Designing an antibody against ribosomal protein uL30m

Our target was uL30m, a protein of the large mitochondrial ribosomal subunit, from Penicillium subrubescens. The site was a mostly helical surface, where a hydrophobic patch lay among polar and charged side chains. Nothing was tested at the bench, so the structures and binding outcomes alike were computed predictions.

Target sequence: MSYFRVQLLRSAIGLPRRSTDVLKALGLKKRMGIVFHRVSPSVAGQIMKVKELVSVQEVDRALTQQEVRLERKPDPGYYVEKSGVAERAELSGQ

Starting antibody Fv: VH: EVQLVESGGGLVQPDGSLRLSCAVSGYSSLSKSLWNWIRQAPGKGLEWVASVFESGTAFYNPSVKGRITISRDDSKNTFYLQMNSLRAEDTAVYYCARATLIFGSIIFDVWGQGTLVTVSS VL: DIQLTQSPSSLSASVGDRVTITCRASQSVIKGGSNRLNWYQQKPGKAPKLLIYAASSLQSGVPSRFSGSGSGTDFTLTISSLQPEDFATYYCQQNGDDPWTFGQGTKVEIK

Modelled complex:
């Protein structure tokens, strides 16, 4: 069984209601938020409506919120931050 | 203007195979929409058959699962329906259609003219 | 699967008549707060044409004599004053659950 892993890449602030209603229906609230949906033609249609706002992967299982948080945890370590932003923000990359 | 044109219909024997094509024009890329086949048996209603998504992911009506494959070729702006092990009940006009979302509902907003598939013994 | 049952299966009417067609779903078609039910018109030898989406919204270019109503499981298409070009078969269609399904159709014929 396959799932769409959908991540909101851009803020929904200021977008028309048609777009924000679709994001809400997908369960996407915050920028960089991730949701999982069963692969289906209806979900595919929703994703297409907001395609430029999200990234989509097909995966073999849906992760729980705890599992998603664990993926995002930076490695414990002693990174020297340049200007205070670098390594902790790598999740915004493509 | 977006236009869809089906081809590949015709007469085929039971247990035979046939490949339908839907050429898309007036649209820059198949990856920007959800593409569908919908069929209508003579004197009967409409039945959704299959959809293909931008990733190549395909969706099928359970009634045709295992016998039918939808696919696409982005270089030709064309998507296909491969039908195998054809039966008399597969006799229908086959339409290709574009789907989009509006106000929470999926609509089929552009249709081809249809191509007839006849399965006769 | 959500089955859609239309009533009547056929009807005869005159130009100027008010026509009402119903569509009943075996389960609610509401998902995410939206009624995922559409209406299509089909003339012989032609592909279907969208009339109404999301139960009650009129598609661009469709005459205002067409209207849709209902919610959940019970839906109605109304043609307020039938015109000669409205003699056709009408289908409801749902996308609230997979597989997507159509009603069996309602044929509107000239009396």
């Amino acid at each position: 069984m396959s799932y769409f892993r959908v991540q909101l890449l851009r803020s929904a602030i200021g977008l028309p209601r048609r777009s924000t209603d679709v994001l809400k229906a997908l369960g996407l609230k915050k920028r960089m938020g991730i949701v999982f949906h069963r692969v289906s033609p209806s979900v595919a249609g929703q994703i297409m409506k907001v395609k430029e706002l999200v990234s989509v992967q097909e995966v073999d299982r849906a992760l729980t919120q705890q599992e998603v948080r664990l993926e995002r945890k930076p490695d414990p370590g002693y990174y020297v931050e340049k200007s205070g932003v670098a390594e902790r923000a790598e999740l915004s990359g493509q | 203007e977006v236009q869809l044109v089906e081809s590949g219909g015709g007469l085929v024997q039971p247990d035979g195979s046939l490949r339908l094509s839907c050429a898309v024009s007036g649209y820059s890329s198949l990856s920007k929409s959800l593409w569908n086949w919908i069929r209508q048996a003579p004197g009967k209603g409409l039945e959704w058959v299959a959809s293909v998504f931008e990733s190549g992911t395909a969706f099928y009506n359970p009634s045709v699962k295992g016998r039918i494959t939808i696919s696409r070729d982005d270089s030709k702006n064309t998507f296909y329906l491969q039908m195998n092990s054809l039966r008399a009940e597969d006799t229908a006009v086959y339409y290709c259609a574009r789907a989009t979302l509006i106000f929470g509902s999926i609509i089929f907003d552009v249709w081809g003219q249809g191509t007839l598939v006849t399965v006769s013994s | 699967d959500i089955q859609l049952t239309q009533s009547p299966s056929s009807l005869s009417a005159s130009v100027g008549d008010r026509v009402t067609i119903t569509c009943r779903a075996s389960q609610s078609v509401i998902k995410g707060g939206s009624n995922r039910l559409n209406w299509y018109q089909q003339k012989p030898g032609k592909a279907p044409k969208l009339l109404i989406y999301a139960a009650s919204s009129l598609q661009s270019g469709v005459p205002s004599r067409f209207s849709g109503s209902g919610s959940g499981t019970d839906f109605t298409l109304t043609i307020s004053s039938l015109q000669p070009e409205d003699f056709a078969t009408y289908y409801c269609q749902q996308n609230g659950d997979d597989p997507w399904t159509f009603g069996q159709g309602t044929k509107v014929e000239i009396k």

Numbering is sequential along each chain; residues labelled heavy or light are the antibody's, and all others are the target's. At the start, heavy Leu34, Trp48 and Phe59 and light Asp98 and Trp100 surrounded target Pro41. Heavy Phe53 covered the neighbouring hydrophobic patch, and heavy Leu101 lay against Val22, Gln46 and Lys49. Each trial altered the best design so far, which I'll call the template.

1. Heavy L34K + heavy F53Y was predicted to bind worse. Heavy Leu34 in CDR-H1 had rested on Pro41, and heavy Phe53 in CDR-H2 on Phe4, Ala44, Ile47 and Met48. The variant had no reliable placement. Burying a charge or a hydroxyl there may have been costly, but the two effects could not be separated.

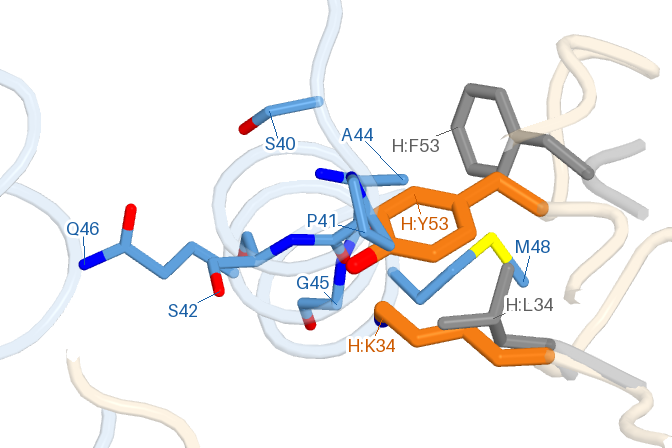
Heavy L34K + heavy F53Y overlaid on the template's pose near Pro41, Ala44 and Met48, with old side chains gray, new ones orange and target residues blue. Only one of the repeated predictions is pictured each time, with dashes for its possible hydrogen bonds; some don't hold up in repeat predictions, and the text doesn't count them.

2. Heavy E54L + light D98T also lowered predicted binding. Heavy Glu54 in CDR-H2 had formed a salt bridge with Lys51, while light Asp98 in CDR-L3 touched Pro41. The new arrangement was uncertain. Leucine cannot form that bridge, though either mutation could have been responsible.

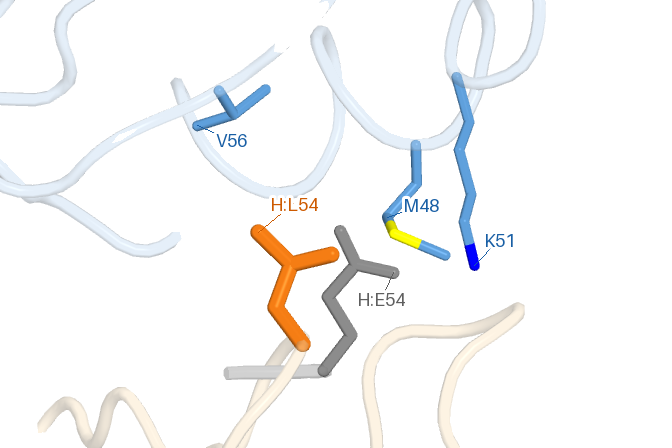
Heavy E54L overlaid on the template's pose beside Met48, Lys51 and Val56.

3. With heavy G104L, the design was predicted to bind better and became the template. This CDR-H3 glycine had made no lasting contact, whereas leucine reached Val22 and Ala25. Covering that nonpolar helical surface probably explained the gain.

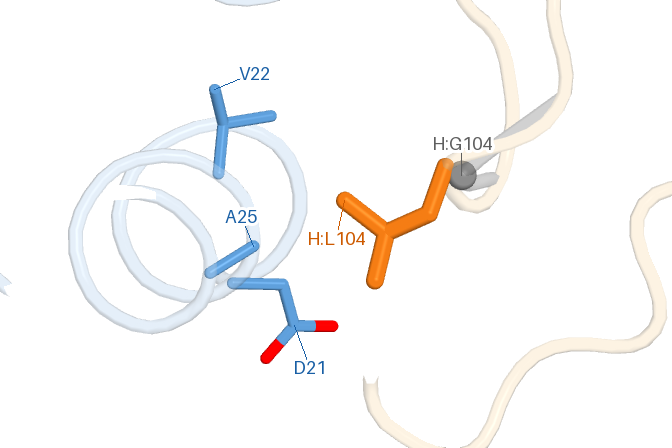
Heavy G104L with target Asp21, Val22 and Ala25.

4. Light W100H was predicted to bind far worse. The CDR-L3 tryptophan had pressed against Pro41 and hydrogen-bonded to Ser42, and histidine gave no dependable complex. Histidine can also donate a hydrogen bond, so the size and reach of the larger ring probably mattered.

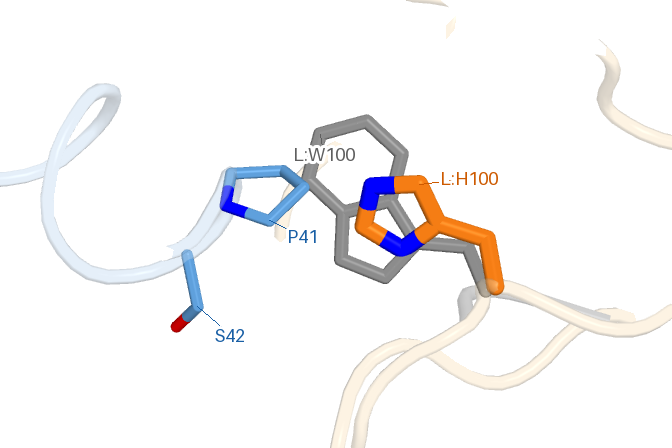
Light W100H with target Pro41 and Ser42.

5. Heavy F53P made predicted binding much worse. The phenylalanine had covered Phe4, Ala44 and Met48, and with proline the antibody's position became uncertain. Proline lacks a broad aromatic face and may also have distorted CDR-H2.

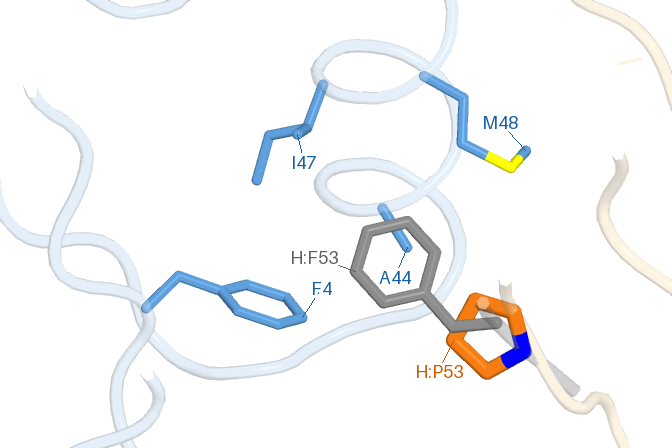
Heavy F53P with target Phe4, Ala44, Ile47 and Met48.

6. Next came heavy F59T, predicted to bind far worse. This CDR-H2 ring had spanned Val39, Ser40, Pro41 and Ala44. No trustworthy structure emerged, but small, polar threonine presumably could not cover that stretch from loop to helix.

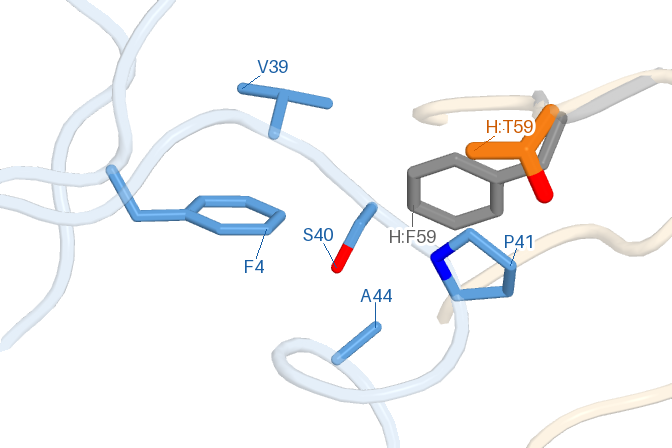
Heavy F59T overlaid on the template's pose near Val39, Ser40, Pro41 and Ala44.

7. Heavy L34Y + light R36K + light D98A was predicted to bind far worse. Heavy Leu34 had contacted Pro41 and Ala44, light Arg36 in CDR-L1 had grazed Gln46, and light Asp98 had met Pro41. Tyrosine may have crowded the interface, but with combined mutations and no settled pose, the cause stayed open.

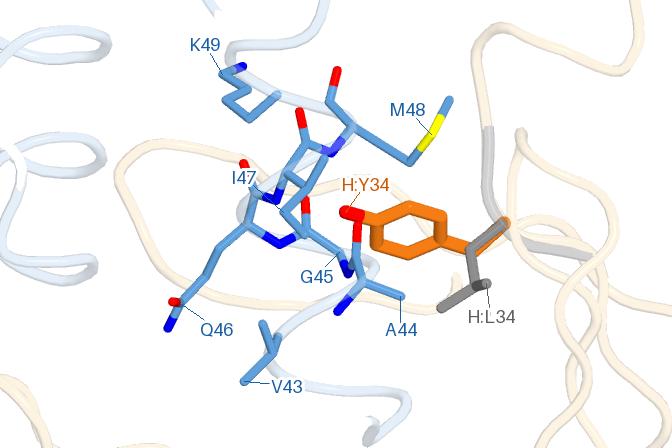
Heavy L34Y overlaid on the template's pose near Ala44, Gly45 and Met48.

8. For heavy S51Y, predicted binding was far worse. The small CDR-H2 serine had only brushed Pro41, and the variant could not be placed reliably. I would infer that there was too little room for a ring, even where the existing contact was slight.

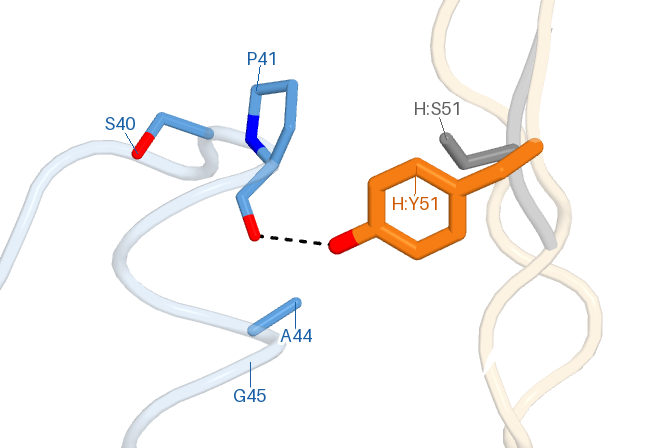
Heavy S51Y with target Ser40, Pro41, Ala44 and Gly45.

9. Heavy L101F + light W100F was predicted to bind much worse. Heavy Leu101 in CDR-H3 had fitted against Val22, Gln46 and Lys49, and light Trp100 against Pro41 and Ser42. The new contacts were unresolved. Both positions stayed hydrophobic, so altered shape or the missing tryptophan hydrogen bond may have been to blame.

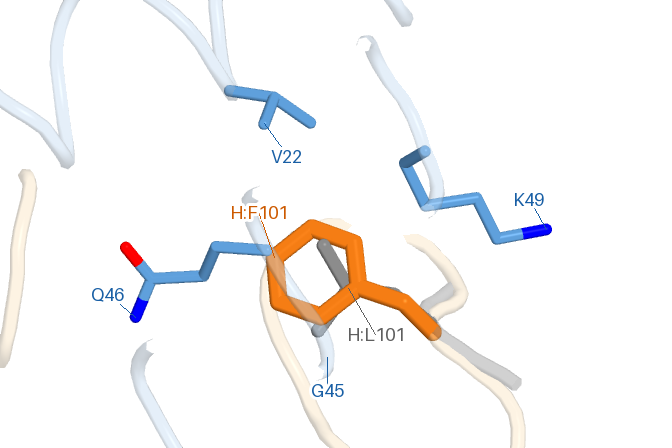
Heavy L101F with target Val22, Gly45, Gln46 and Lys49.

10. At the same positions, heavy L101N + light W100Q was predicted to bind far worse, again without a credible pose. Polar amides would be poor substitutes for the nonpolar surfaces that had met Val22 and Pro41, although neither mutation was tested alone.

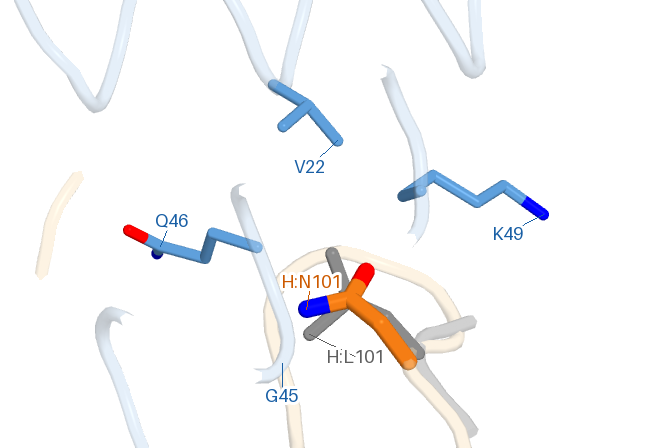
Heavy L101N with target Val22, Gly45, Gln46 and Lys49.

11. Heavy K32G + light N95S was predicted to bind better, and both were carried forward. In CDR-H1, heavy Lys32 had skimmed Met48, and glycine skimmed Lys51 as well. Light residue 95 in CDR-L3 stayed in faint contact with Ser42, while heavy Ser31 gained a hydrogen bond to Lys51. Removing a positive charge near Lys51 or freeing the loop may have helped, but neither mutation could be credited individually.

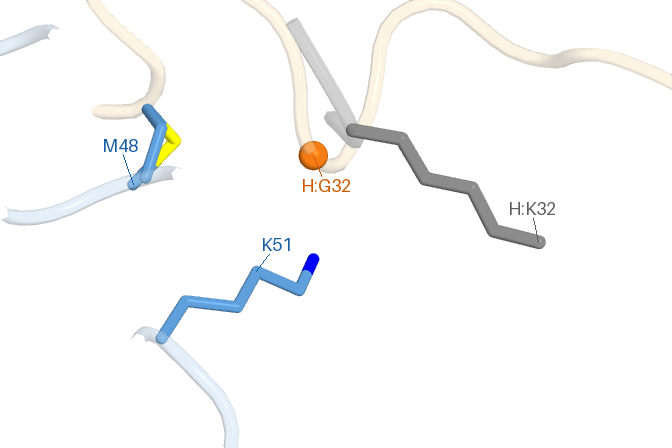
Heavy K32G with target Met48 and Lys51.

12. Heavy I106V gave worse predicted binding. The CDR-H3 isoleucine had just reached Ser42 and Gly45, while valine held no steady contact. Heavy Leu101 also traded Val22 for Gly45, and light Asp98 lost a hydrogen bond to Ser40. The longer side chain may therefore have helped position its neighbours.

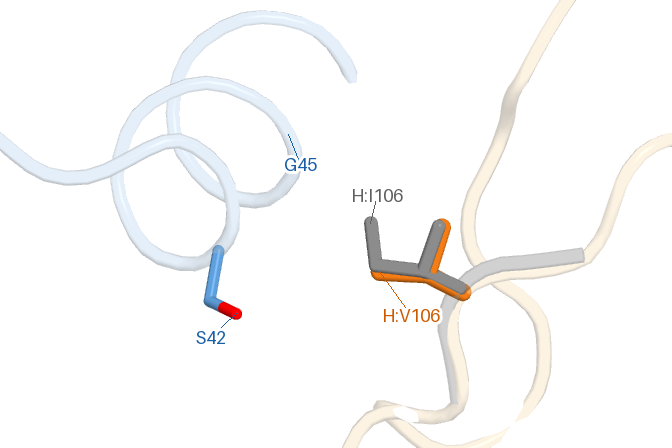
Heavy I106V with target Ser42 and Gly45.

13. Heavy F59V + heavy L101K was predicted to bind far worse. Heavy Phe59 had covered the surface around Pro41, and heavy Leu101 had met Val22, Gln46 and Lys49, its backbone hydrogen-bonding to the last. The variant's pose was unclear. Losing the ring and placing a positive charge beside Lys49 were both plausible costs.

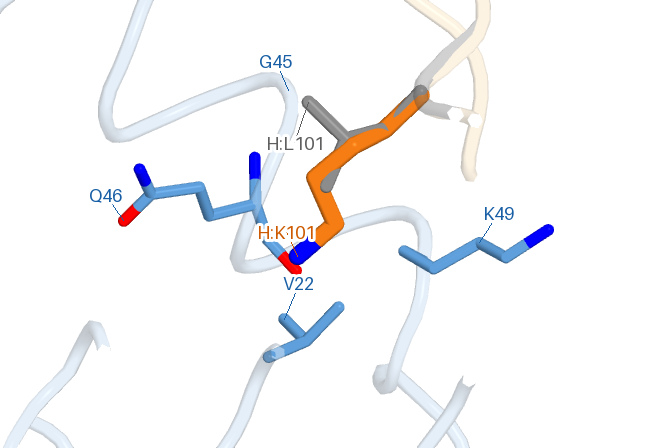
Heavy L101K overlaid on the template's pose near Val22, Gln46 and Lys49.

14. With heavy S31D + heavy I106V + light D98E, predicted binding was much worse. Heavy residue 31 went from hydrogen-bonding Lys51 to scarcely touching it, heavy residue 106 lost its faint contacts, and heavy Ser55 lost a hydrogen bond to Glu58. Light Glu98 kept the aspartate's contacts with Ser40, Pro41 and Ser42 and added a hydrogen bond to the Ser42 backbone. The losses apparently outweighed that gain, and heavy Asp31 formed no salt bridge with Lys51 despite their opposite charges.

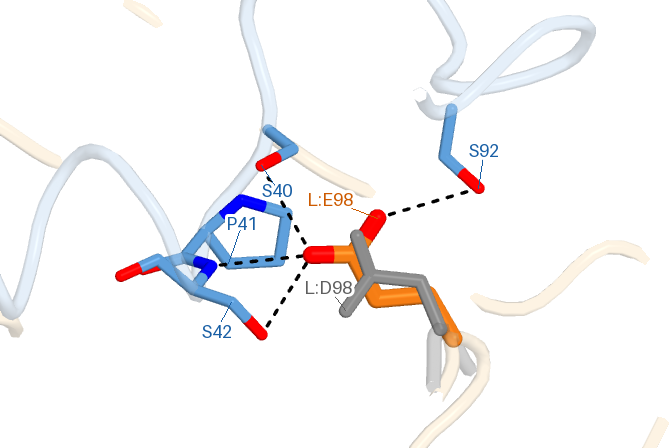
Light D98E near Ser40, Pro41 and Ser42, with the template overlaid on the new pose.

15. Heavy S33A + light G32D + light G96L was predicted to bind better and became the template. Neither glycine had held a steady contact. Now light Asp32 in CDR-L1 lay against Ala25, and the backbones of light Leu96 and light Ser95 in CDR-L3 hydrogen-bonded to Ser42. Heavy residue 33 in CDR-H1 still only grazed Met48. Heavy Thr57 gained packing against Glu58, and heavy Ile106 against Ser42, while heavy Leu101 and light Asp98 lost their hydrogen bonds. Replacing flexible glycines may have steadied the loops, though no mutation was isolated.

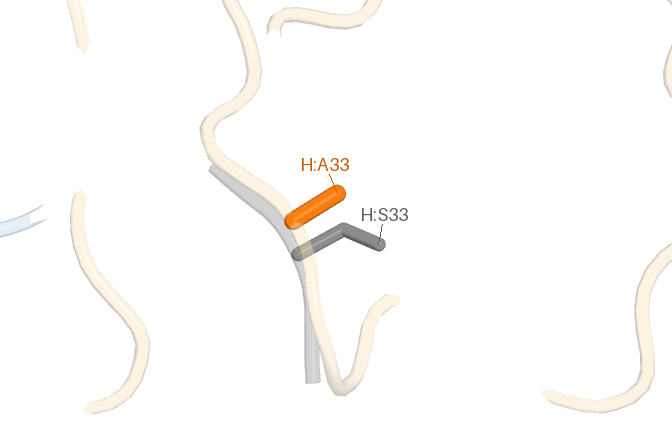
Heavy S33A, with no target residue near enough to be drawn.

16. Heavy T57S + heavy L101V + light S95A was predicted to bind worse. Heavy Ser57 in CDR-H2 kept the hydrogen bond to Glu58 but lost the packing. Heavy Val101 no longer reached Val22, though its backbone bonded to Lys49, and light Ala95 kept the backbone bond to Ser42. New contacts from heavy Leu34, heavy Leu104 and light Trp100 apparently did not make up for the shortened side chains.

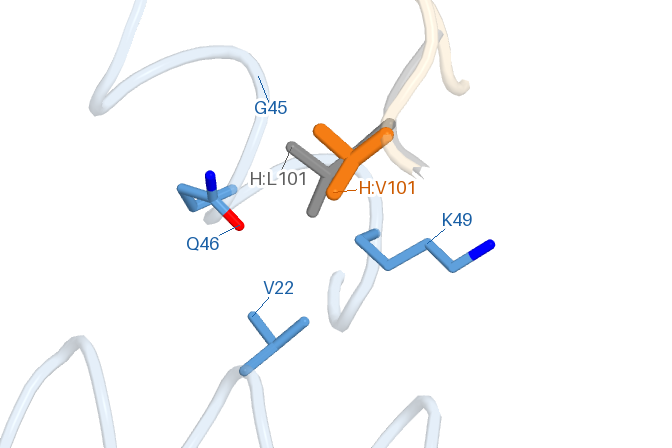
Heavy L101V with target Val22, Gly45, Gln46 and Lys49.

The best design came from trial 15 and was predicted to bind far better than the start, with a confidently modelled interface. It carried heavy K32G + S33A + G104L and light G32D + N95S + G96L.

Final design: VH: EVQLVESGGGLVQPDGSLRLSCAVSGYSSLSGALWNWIRQAPGKGLEWVASVFESGTAFYNPSVKGRITISRDDSKNTFYLQMNSLRAEDTAVYYCARATLIFLSIIFDVWGQGTLVTVSS VL: DIQLTQSPSSLSASVGDRVTITCRASQSVIKDGSNRLNWYQQKPGKAPKLLIYAASSLQSGVPSRFSGSGSGTDFTLTISSLQPEDFATYYCQQSLDDPWTFGQGTKVEIK

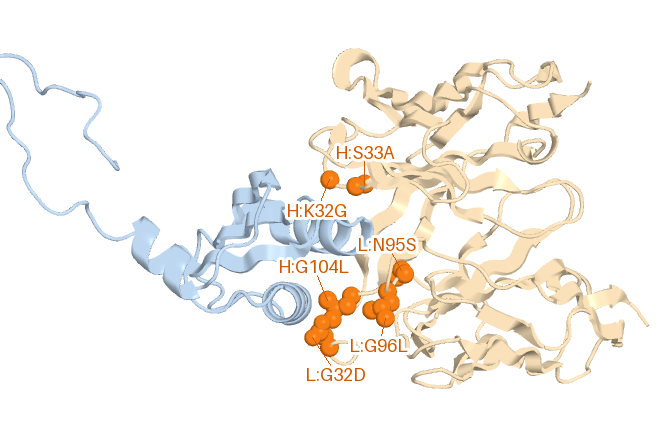
The final complex, with the target pale blue, the antibody pale orange and side chains that differ from the start as orange spheres.

So what did this target want from a binder? The predictions favored an aromatic core: heavy Phe53 over Phe4, Ala44 and Met48, with heavy Phe59 and light Trp100 around Pro41, beside the untested framework residue heavy Trp48. They favored leucine at heavy 104 to cover Val22 and Ala25, and isoleucine over valine at heavy 106. Leucine also seemed preferred at heavy 34 and 101, although those positions changed only in combinations.

Around that core, the favored design offered Lys51 a salt bridge from heavy Glu54 and a hydrogen bond from heavy Ser31. It met Glu58 with heavy Ser55 and Thr57, and Ser42 with light Trp100 and the CDR-L3 backbone. The predictions argued against shrinking the core aromatics or putting a bulky ring at heavy 51 and, less certainly, against charged, polar or differently sized replacements for the interface leucines.